The target is NmrA-like family domain-containing protein 1 from Rotaria socialis.

Target sequence: MKPVIVVVGATDQQGGSVINALINSNKWTVRGLSRNISSEGSQKLIANGVQIISCNIDCFDECVEAFKDAYGVFAMTNYWECGMTKEYEQGMNMVNAAKQQGVRHFIWSSLPDTKAISTVV

Starting minibinder: NPPPMIVTLIAQYRKGDPGQELYARTMLDMMRREQEEHLNMVVIREEEIPDPDSVTLIITLREQ

Predicted starting complex, target first:
């Protein structure tokens, strides 16, 4: 019924804020992605009525499956885990999967860890 | 036919942090070029939004 918005990074602070905004609008079905659905963060979202599915965003085929029948994707990547190259590859996996699944709106947000970037750059 | 896909790319950096600015602008530029060259997208909007402590860069592309 309601169009599906996928939120990548659903258990992160920014992902939580995006999910709350989408739920409060009452226009969307929210599909949150998590690497570990058993985590406390994922379980809290499930208890609040958010659909959570498992997805490794490093894996293109898992992204394709996760984006099935989605109207939009809000994708947040976290560079602290992997640096510039890996974050870019994750973004490319997701935008390519979104295009393959006919997603209408793809939003990618890259949010660097300021301390790590300052020491490495 | 379905409406054209819209891609929105967002990066943010802290004011006065040239390392973050370089990272944000480089990543955004790499992503934008890939959309243009391999996904046949065209840039339809570019924005730079300053806040008290940060700058947010936004590029919006549309499928051709």
């Amino acid at each position: 019924m309601k169009p599906v918005i996928v939120v990548v990074g659903a258990t992160d602070q920014q992902g939580g804020s995006v999910i709350n905004a989408l739920i409060n609008s009452n226009k969307w079905t929210v599909r949150g992605l998590s690497r570990n659905i058993s985590s406390e963060g994922s379980q809290k979202l499930i208890a609040n009525g958010v659909q959570i599915i498992s997805c490794n965003i490093d894996c293109f085929d898992e992204c394709v499956e996760a984006f099935k029948d989605a109207y939009g994707v809000f994708a947040m990547t976290n560079y602290w885990e992997c640096g510039m190259t890996k974050e870019y590859e994750q973004g490319m996996n997701m935008v390519n999967a979104a295009k393959q699944q006919g997603v209408r709106h793809f939003i990618w947000s890259s949010l660097p860890d300021t301390k790590a970037i300052s020491t490495v750059v | 036919n379905p409406p054209p896909m819209i891609v929105t790319l967002i990066a943010q950096y802290r004011k006065g942090d040239p390392g973050q600015e370089l990272y944000a602008r480089t990543m955004l530029d790499m992503m934008r070029r890939e959309q243009e060259e391999h996904l046949n997208m065209v840039v339809i909007r570019e924005e730079e939004i300053p806040d008290p402590d940060s700058v947010t860069l936004i590029i919006t592309l549309r499928e051709q």

All structures and binding outcomes here come from prediction, and none has been measured.

## Mutant 1: p.Asp17Gln

If p.Asp17Gln is introduced, predicted binding stays about the same. Neither side chain makes steady contact with the target from this loop, so the starting design remains the incumbent, the best so far.

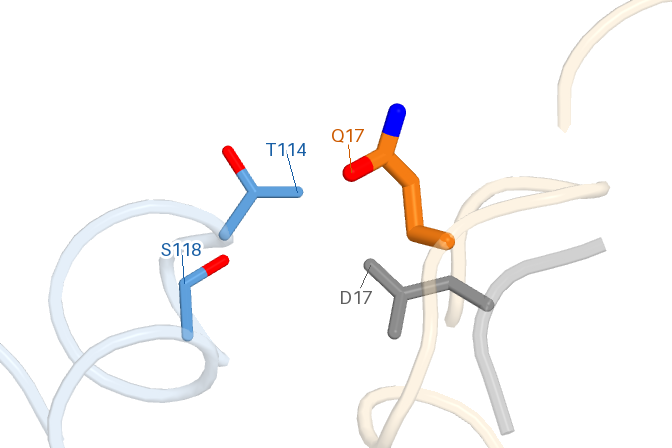
p.Asp17Gln near target Thr114 and Ser118, with the old side chain gray, the new one orange and target residues blue. Dashes in these pictures mark polar contacts in a single prediction; a bond that most other predictions lack is treated as absent in the text.

## Mutant 2: p.Arg14Glu

If the binder undergoes p.Arg14Glu, the complex is expected to form less readily. The replacement reverses a charge on the first strand, but neither residue steadily touches the target, so contacts don't explain the loss.

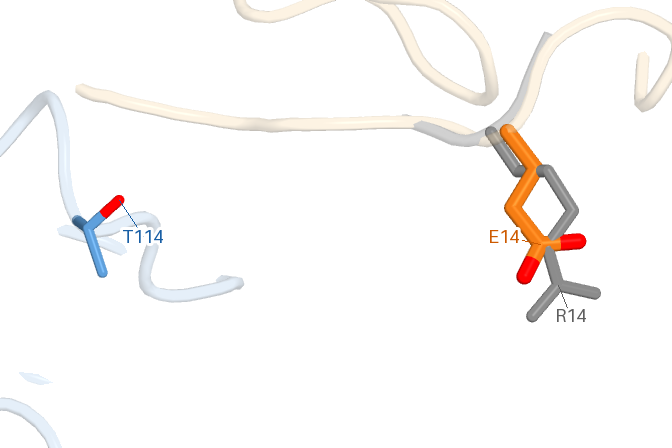
p.Arg14Glu, shown with target Thr114.

## Mutant 3: p.Met5Phe

For p.Met5Phe, the computed call is no real difference. The loop methionine rests against target Ala98, Lys99 and Arg104. Phenylalanine keeps these and adds Val95, Val103 and Phe106, apparently without benefit, so methionine may already supply enough nonpolar bulk.

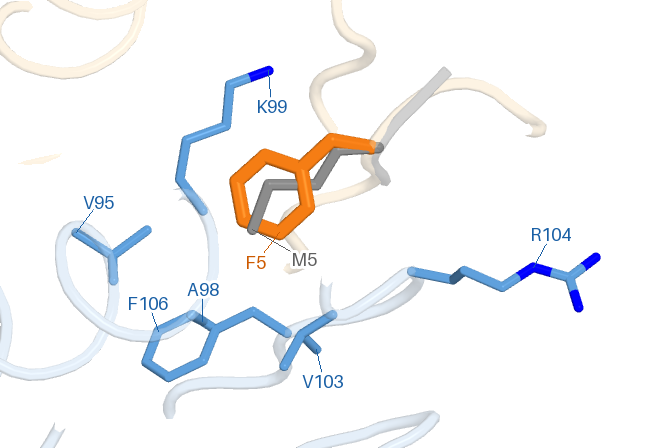
p.Met5Phe among target Val95, Ala98, Lys99, Val103, Arg104 and Phe106.

## Mutant 4: p.Val7Phe

Were the binder to take on p.Val7Phe, the predicted result would be weaker binding. On the first strand, valine sits against target Phe106, while the ring also reaches Val95 and Trp108. Binder Met5 trades target Ala98 for Phe106, and binder Glu34 loses its hydrogen bond to target Tyr88. The extra bulk may disturb the surrounding fit.

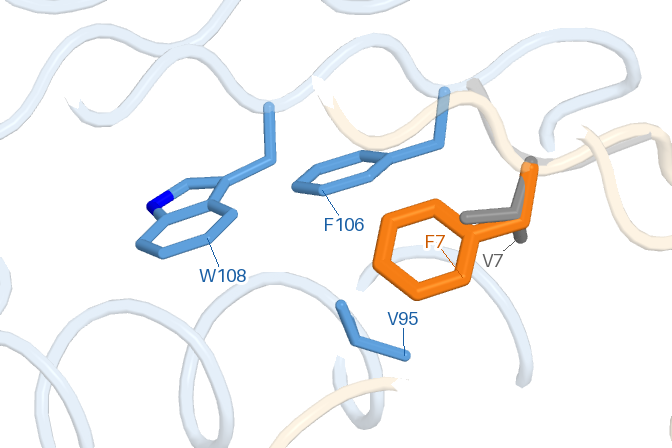
p.Val7Phe beside target Val95, Phe106 and Trp108.

## Mutant 5: p.Gln35Thr

As for p.Gln35Thr, the binder ends up binding better in the model. The helix glutamine touches target Val95, whereas threonine has no lasting contact. Binder Val7 now reaches that valine, and binder Leu39 gains a backbone hydrogen bond to target Lys99. A shorter side chain may let its neighbors settle closer. This mutant becomes the incumbent.

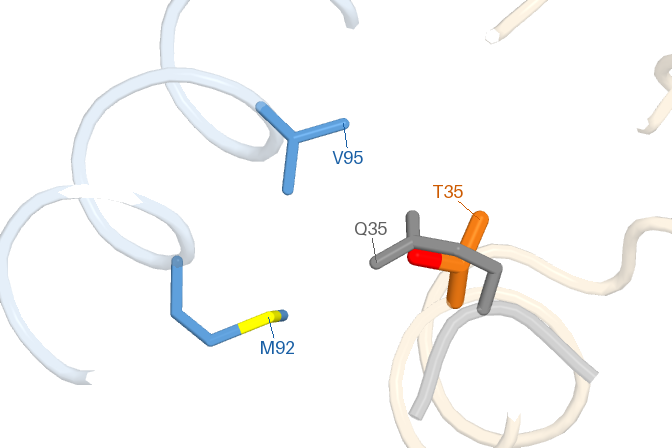
p.Gln35Thr with target Met92 and Val95.

## Mutant 6: p.Asp51Ala

If p.Asp51Ala is introduced, modelled binding is largely unchanged. This loop position lies away from the target with either residue, which probably makes its charge dispensable.

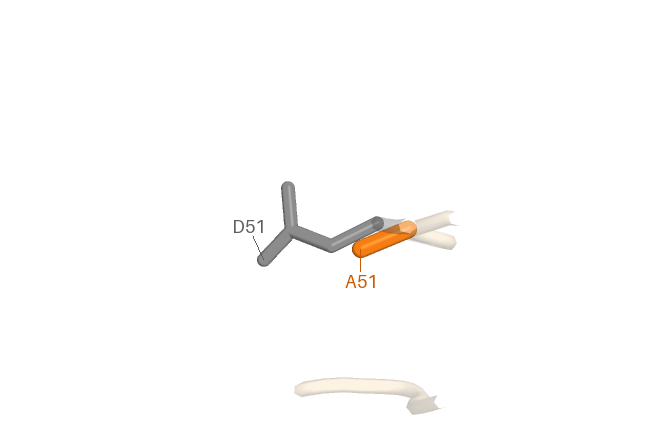
p.Asp51Ala, with no target residue near enough to draw.

## Mutant 7: p.Ala11Asn

If the binder undergoes p.Ala11Asn, the complex is predicted to form less readily. Alanine, on the first strand, only grazes target Ser110 and Leu111, while asparagine hydrogen-bonds to Ser110. That bond may not repay the cost of fitting a larger amide and stripping away its water.

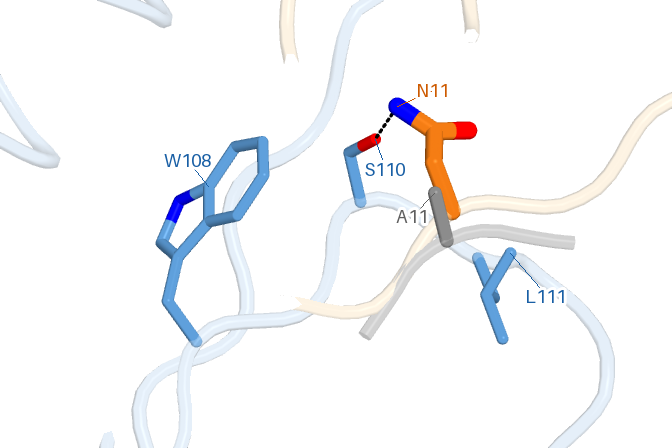
p.Ala11Asn near target Trp108, Ser110 and Leu111.

## Mutant 8: p.Val7Ile

For p.Val7Ile, the predicted call is about even. Both side chains contact target Val95 and Phe106, though binder Glu34 slips off target Tyr88. Unlike phenylalanine, isoleucine keeps valine's strand-friendly beta branching, which may be why it is tolerated.

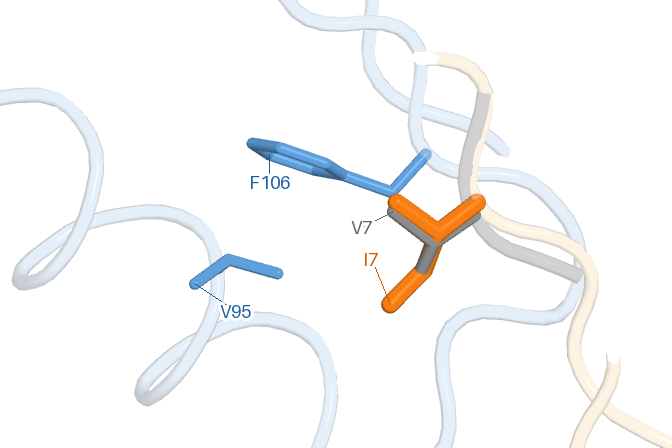
p.Val7Ile alongside target Val95 and Phe106.

## Mutant 9: p.Tyr23Phe

Were the binder to take on p.Tyr23Phe, the result would be a large loss of predicted binding. This helix ring still lies against target Tyr79 and Met84, but removing the hydroxyl removes the hydrogen bond to target Glu87. With the packing preserved, that bond to a charged partner is the likely difference.

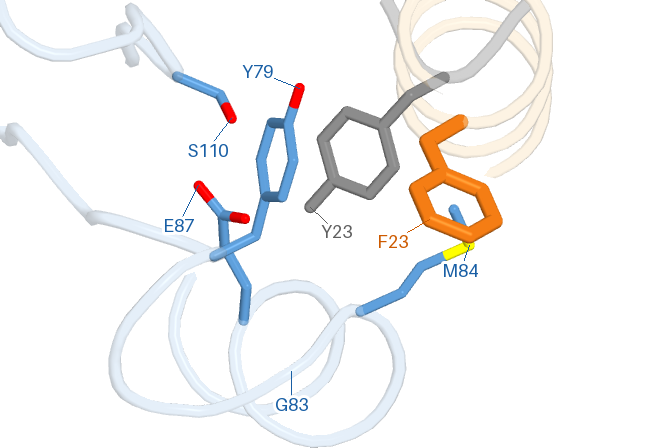
p.Tyr23Phe amid target Tyr79, Gly83, Met84, Glu87 and Ser110.

## Mutant 10: p.Pro3Arg

As for p.Pro3Arg, the binder is expected to bind about as well as before. Both loop residues lean on target Arg104 and hydrogen-bond to it through their backbone. The replacement puts two positive charges close together, but seemingly at little cost.

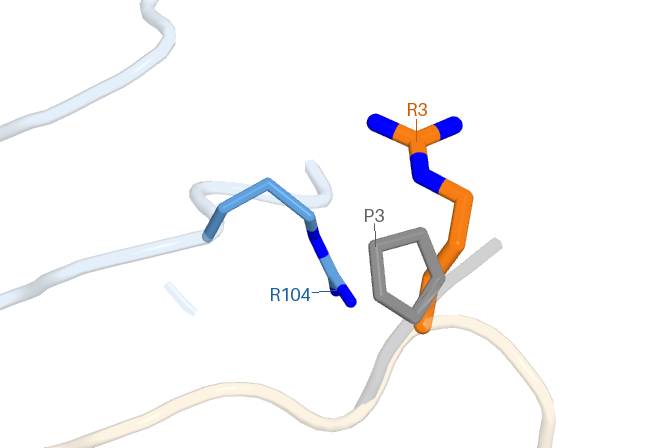
p.Pro3Arg next to target Arg104.

## Mutant 11: p.Ile6Glu

If p.Ile6Glu is introduced, computed binding holds roughly steady. Packing against target His105 disappears, as does binder Glu34's contact with target Tyr88. The backbone hydrogen bonds to target Arg104 and Phe106 survive, suggesting that strand pairing matters more here than the side chain.

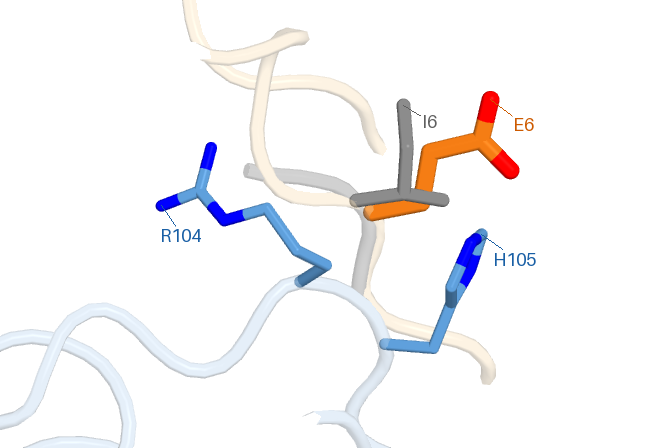
p.Ile6Glu with target Arg104 and His105.

## Mutant 12: p.Met5Ser

If the binder undergoes p.Met5Ser, the complex is predicted to form far less readily. Serine still touches target Arg104 and hydrogen-bonds to the backbone of Val103, but gives up Ala98 and Lys99. Binder Pro3 and Glu34 lose packing too, and binder Leu39 loses its backbone bond to target Lys99. Since phenylalanine is tolerated, this position appears to need a large hydrophobic side chain.

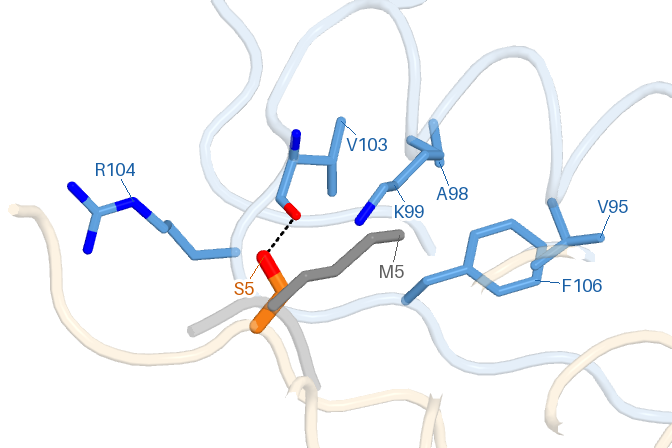
p.Met5Ser among target Ala98, Lys99, Val103 and Arg104.

## Mutant 13: p.Met41Phe

For p.Met41Phe, the computed call is better binding. Methionine on the second strand has no steady target contact, and phenylalanine only brushes target Lys99. Binder Met5 gains target Phe106, but the Val7 and Leu39 contacts acquired with p.Gln35Thr lapse, as does binder Glu34's packing on target Tyr88. The contacts don't clearly explain the gain, though the ring might brace the binder's own fold. The incumbent is now p.Gln35Thr/p.Met41Phe.

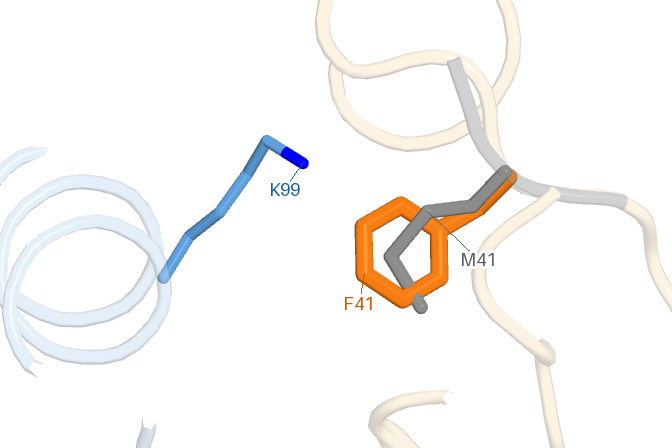
p.Met41Phe near target Lys99.

## Mutant 14: p.Val7Met

Were the binder to take on p.Val7Met, modelled binding would weaken. Methionine keeps valine's contact with target Phe106 and adds Val95, while binder Leu39 loses target Val95 and Asn96. The longer chain may crowd that leucine out, and new contacts from binder Met5 and Tyr23 apparently don't compensate.

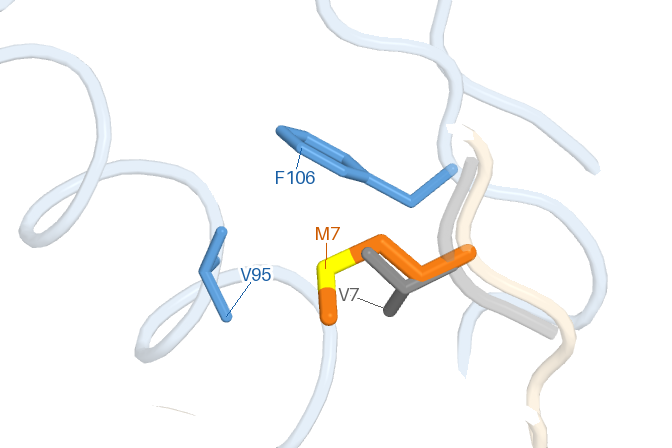
p.Val7Met beside target Val95 and Phe106.

## Mutant 15: p.Met27Phe

As for p.Met27Phe, the binder ends up with far worse predicted binding. The helix methionine nestles among target Met84, Glu87, Tyr88 and Trp108, and phenylalanine retains only Glu87 and Trp108. Along the binder helix, Met30 and Glu34 gain contacts while Met31 and Leu39 lose some. A rigid ring probably cannot follow the contours that flexible methionine fills.

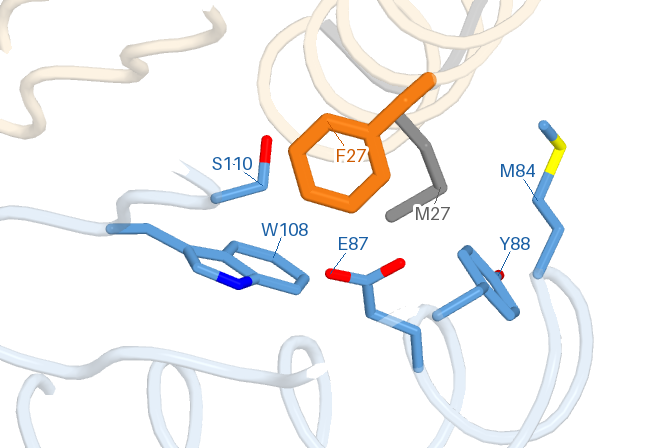
p.Met27Phe amid target Met84, Glu87, Tyr88 and Trp108.

## Mutant 16: p.Ile10Val

If p.Ile10Val is introduced, binding is expected to stay much the same. Both strand residues pair with the backbone of target Trp108 and Ser110 and rest on Ser109, so isoleucine's extra carbon seems unnecessary.

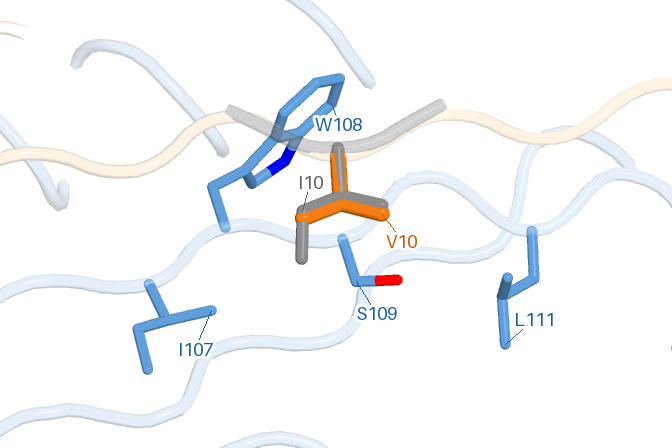
p.Ile10Val with target Ile107, Trp108, Ser109 and Leu111.

## Mutant 17: p.Pro2Thr

If the binder undergoes p.Pro2Thr, the modelled complex forms about as readily. Threonine settles against target Arg104, which proline only skims. A contact so near the chain's end may be too mobile to add much.

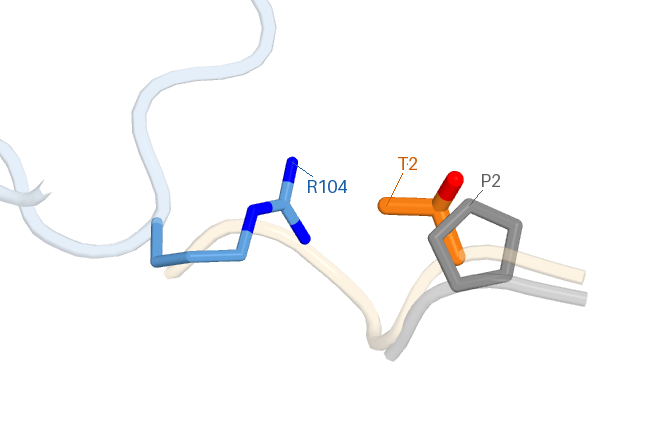
p.Pro2Thr alongside target Arg104.

## Mutant 18: p.Leu39Ser

For p.Leu39Ser, the predicted call is worse binding. The helix leucine covers target Val95, Asn96 and Lys99. Serine instead hydrogen-bonds to Asn96 and, through its backbone, to Lys99. Binder Glu34 regains target Tyr88, but binder Glu63 loses its salt bridge to target Lys99. The new bonds seem a poor exchange for nonpolar packing and a charge pair.

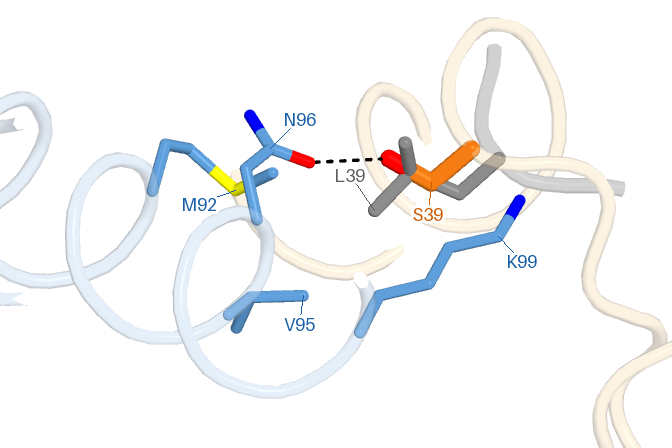
p.Leu39Ser near target Met92, Val95, Asn96 and Lys99.

## Mutant 19: p.Pro4Gln

Were the binder to take on p.Pro4Gln, predicted binding would hardly change. Either loop residue makes only glancing contact with target Arg104, so there is probably little to gain or lose.

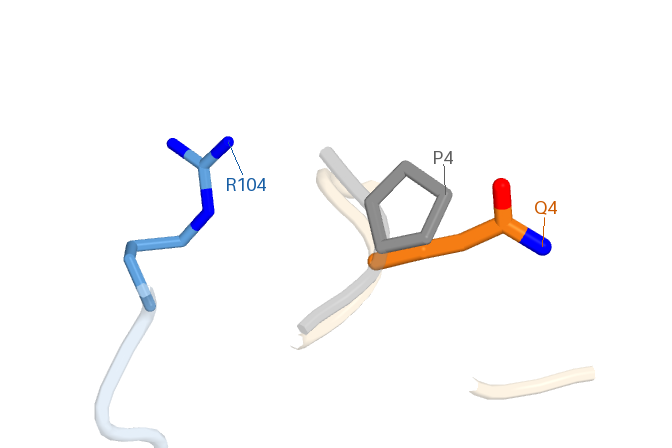
p.Pro4Gln, shown with target Arg104.

## What the predictions favor

The overall best design is p.Gln35Thr/p.Met41Phe, which is predicted to bind far better than the start and has a confidently modelled interface.

Final sequence: NPPPMIVTLIAQYRKGDPGQELYARTMLDMMRRETEEHLNFVVIREEEIPDPDSVTLIITLREQ

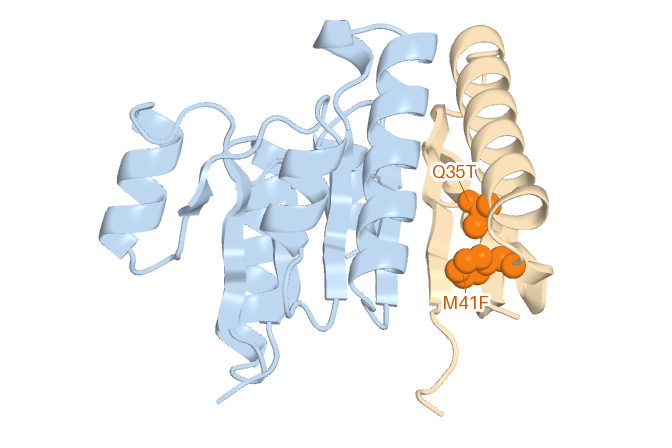
The final complex, with the target pale blue, the binder pale orange and the p.Gln35Thr/p.Met41Phe side chains as orange spheres.

The predictions favor a binder strand that pairs through the backbone of positions 6, 8 and 10 with the target stretch from Arg104 to Ser110. On that strand, position 7 does best with beta-branched valine or isoleucine, and Ala11 and Arg14 are worth keeping.

On the binder helix, they favor Tyr23 with its hydroxyl bonded to target Glu87, flexible Met27 against target Tyr88 and Trp108, and nonpolar Leu39 over target Val95. Binder position 5 needs hydrophobic bulk, either methionine or phenylalanine, against target Ala98 and Lys99. Binder Thr35 and Phe41 hardly touch the target and probably help indirectly.

The replacements to avoid are serine at binder position 5 or 39, phenylalanine at 7, 23 or 27, methionine at 7, asparagine at 11 and glutamate at 14. Several of these add a hydrogen bond or extra packing and still lose, so the predictions favor preserving the existing fit over collecting new contacts.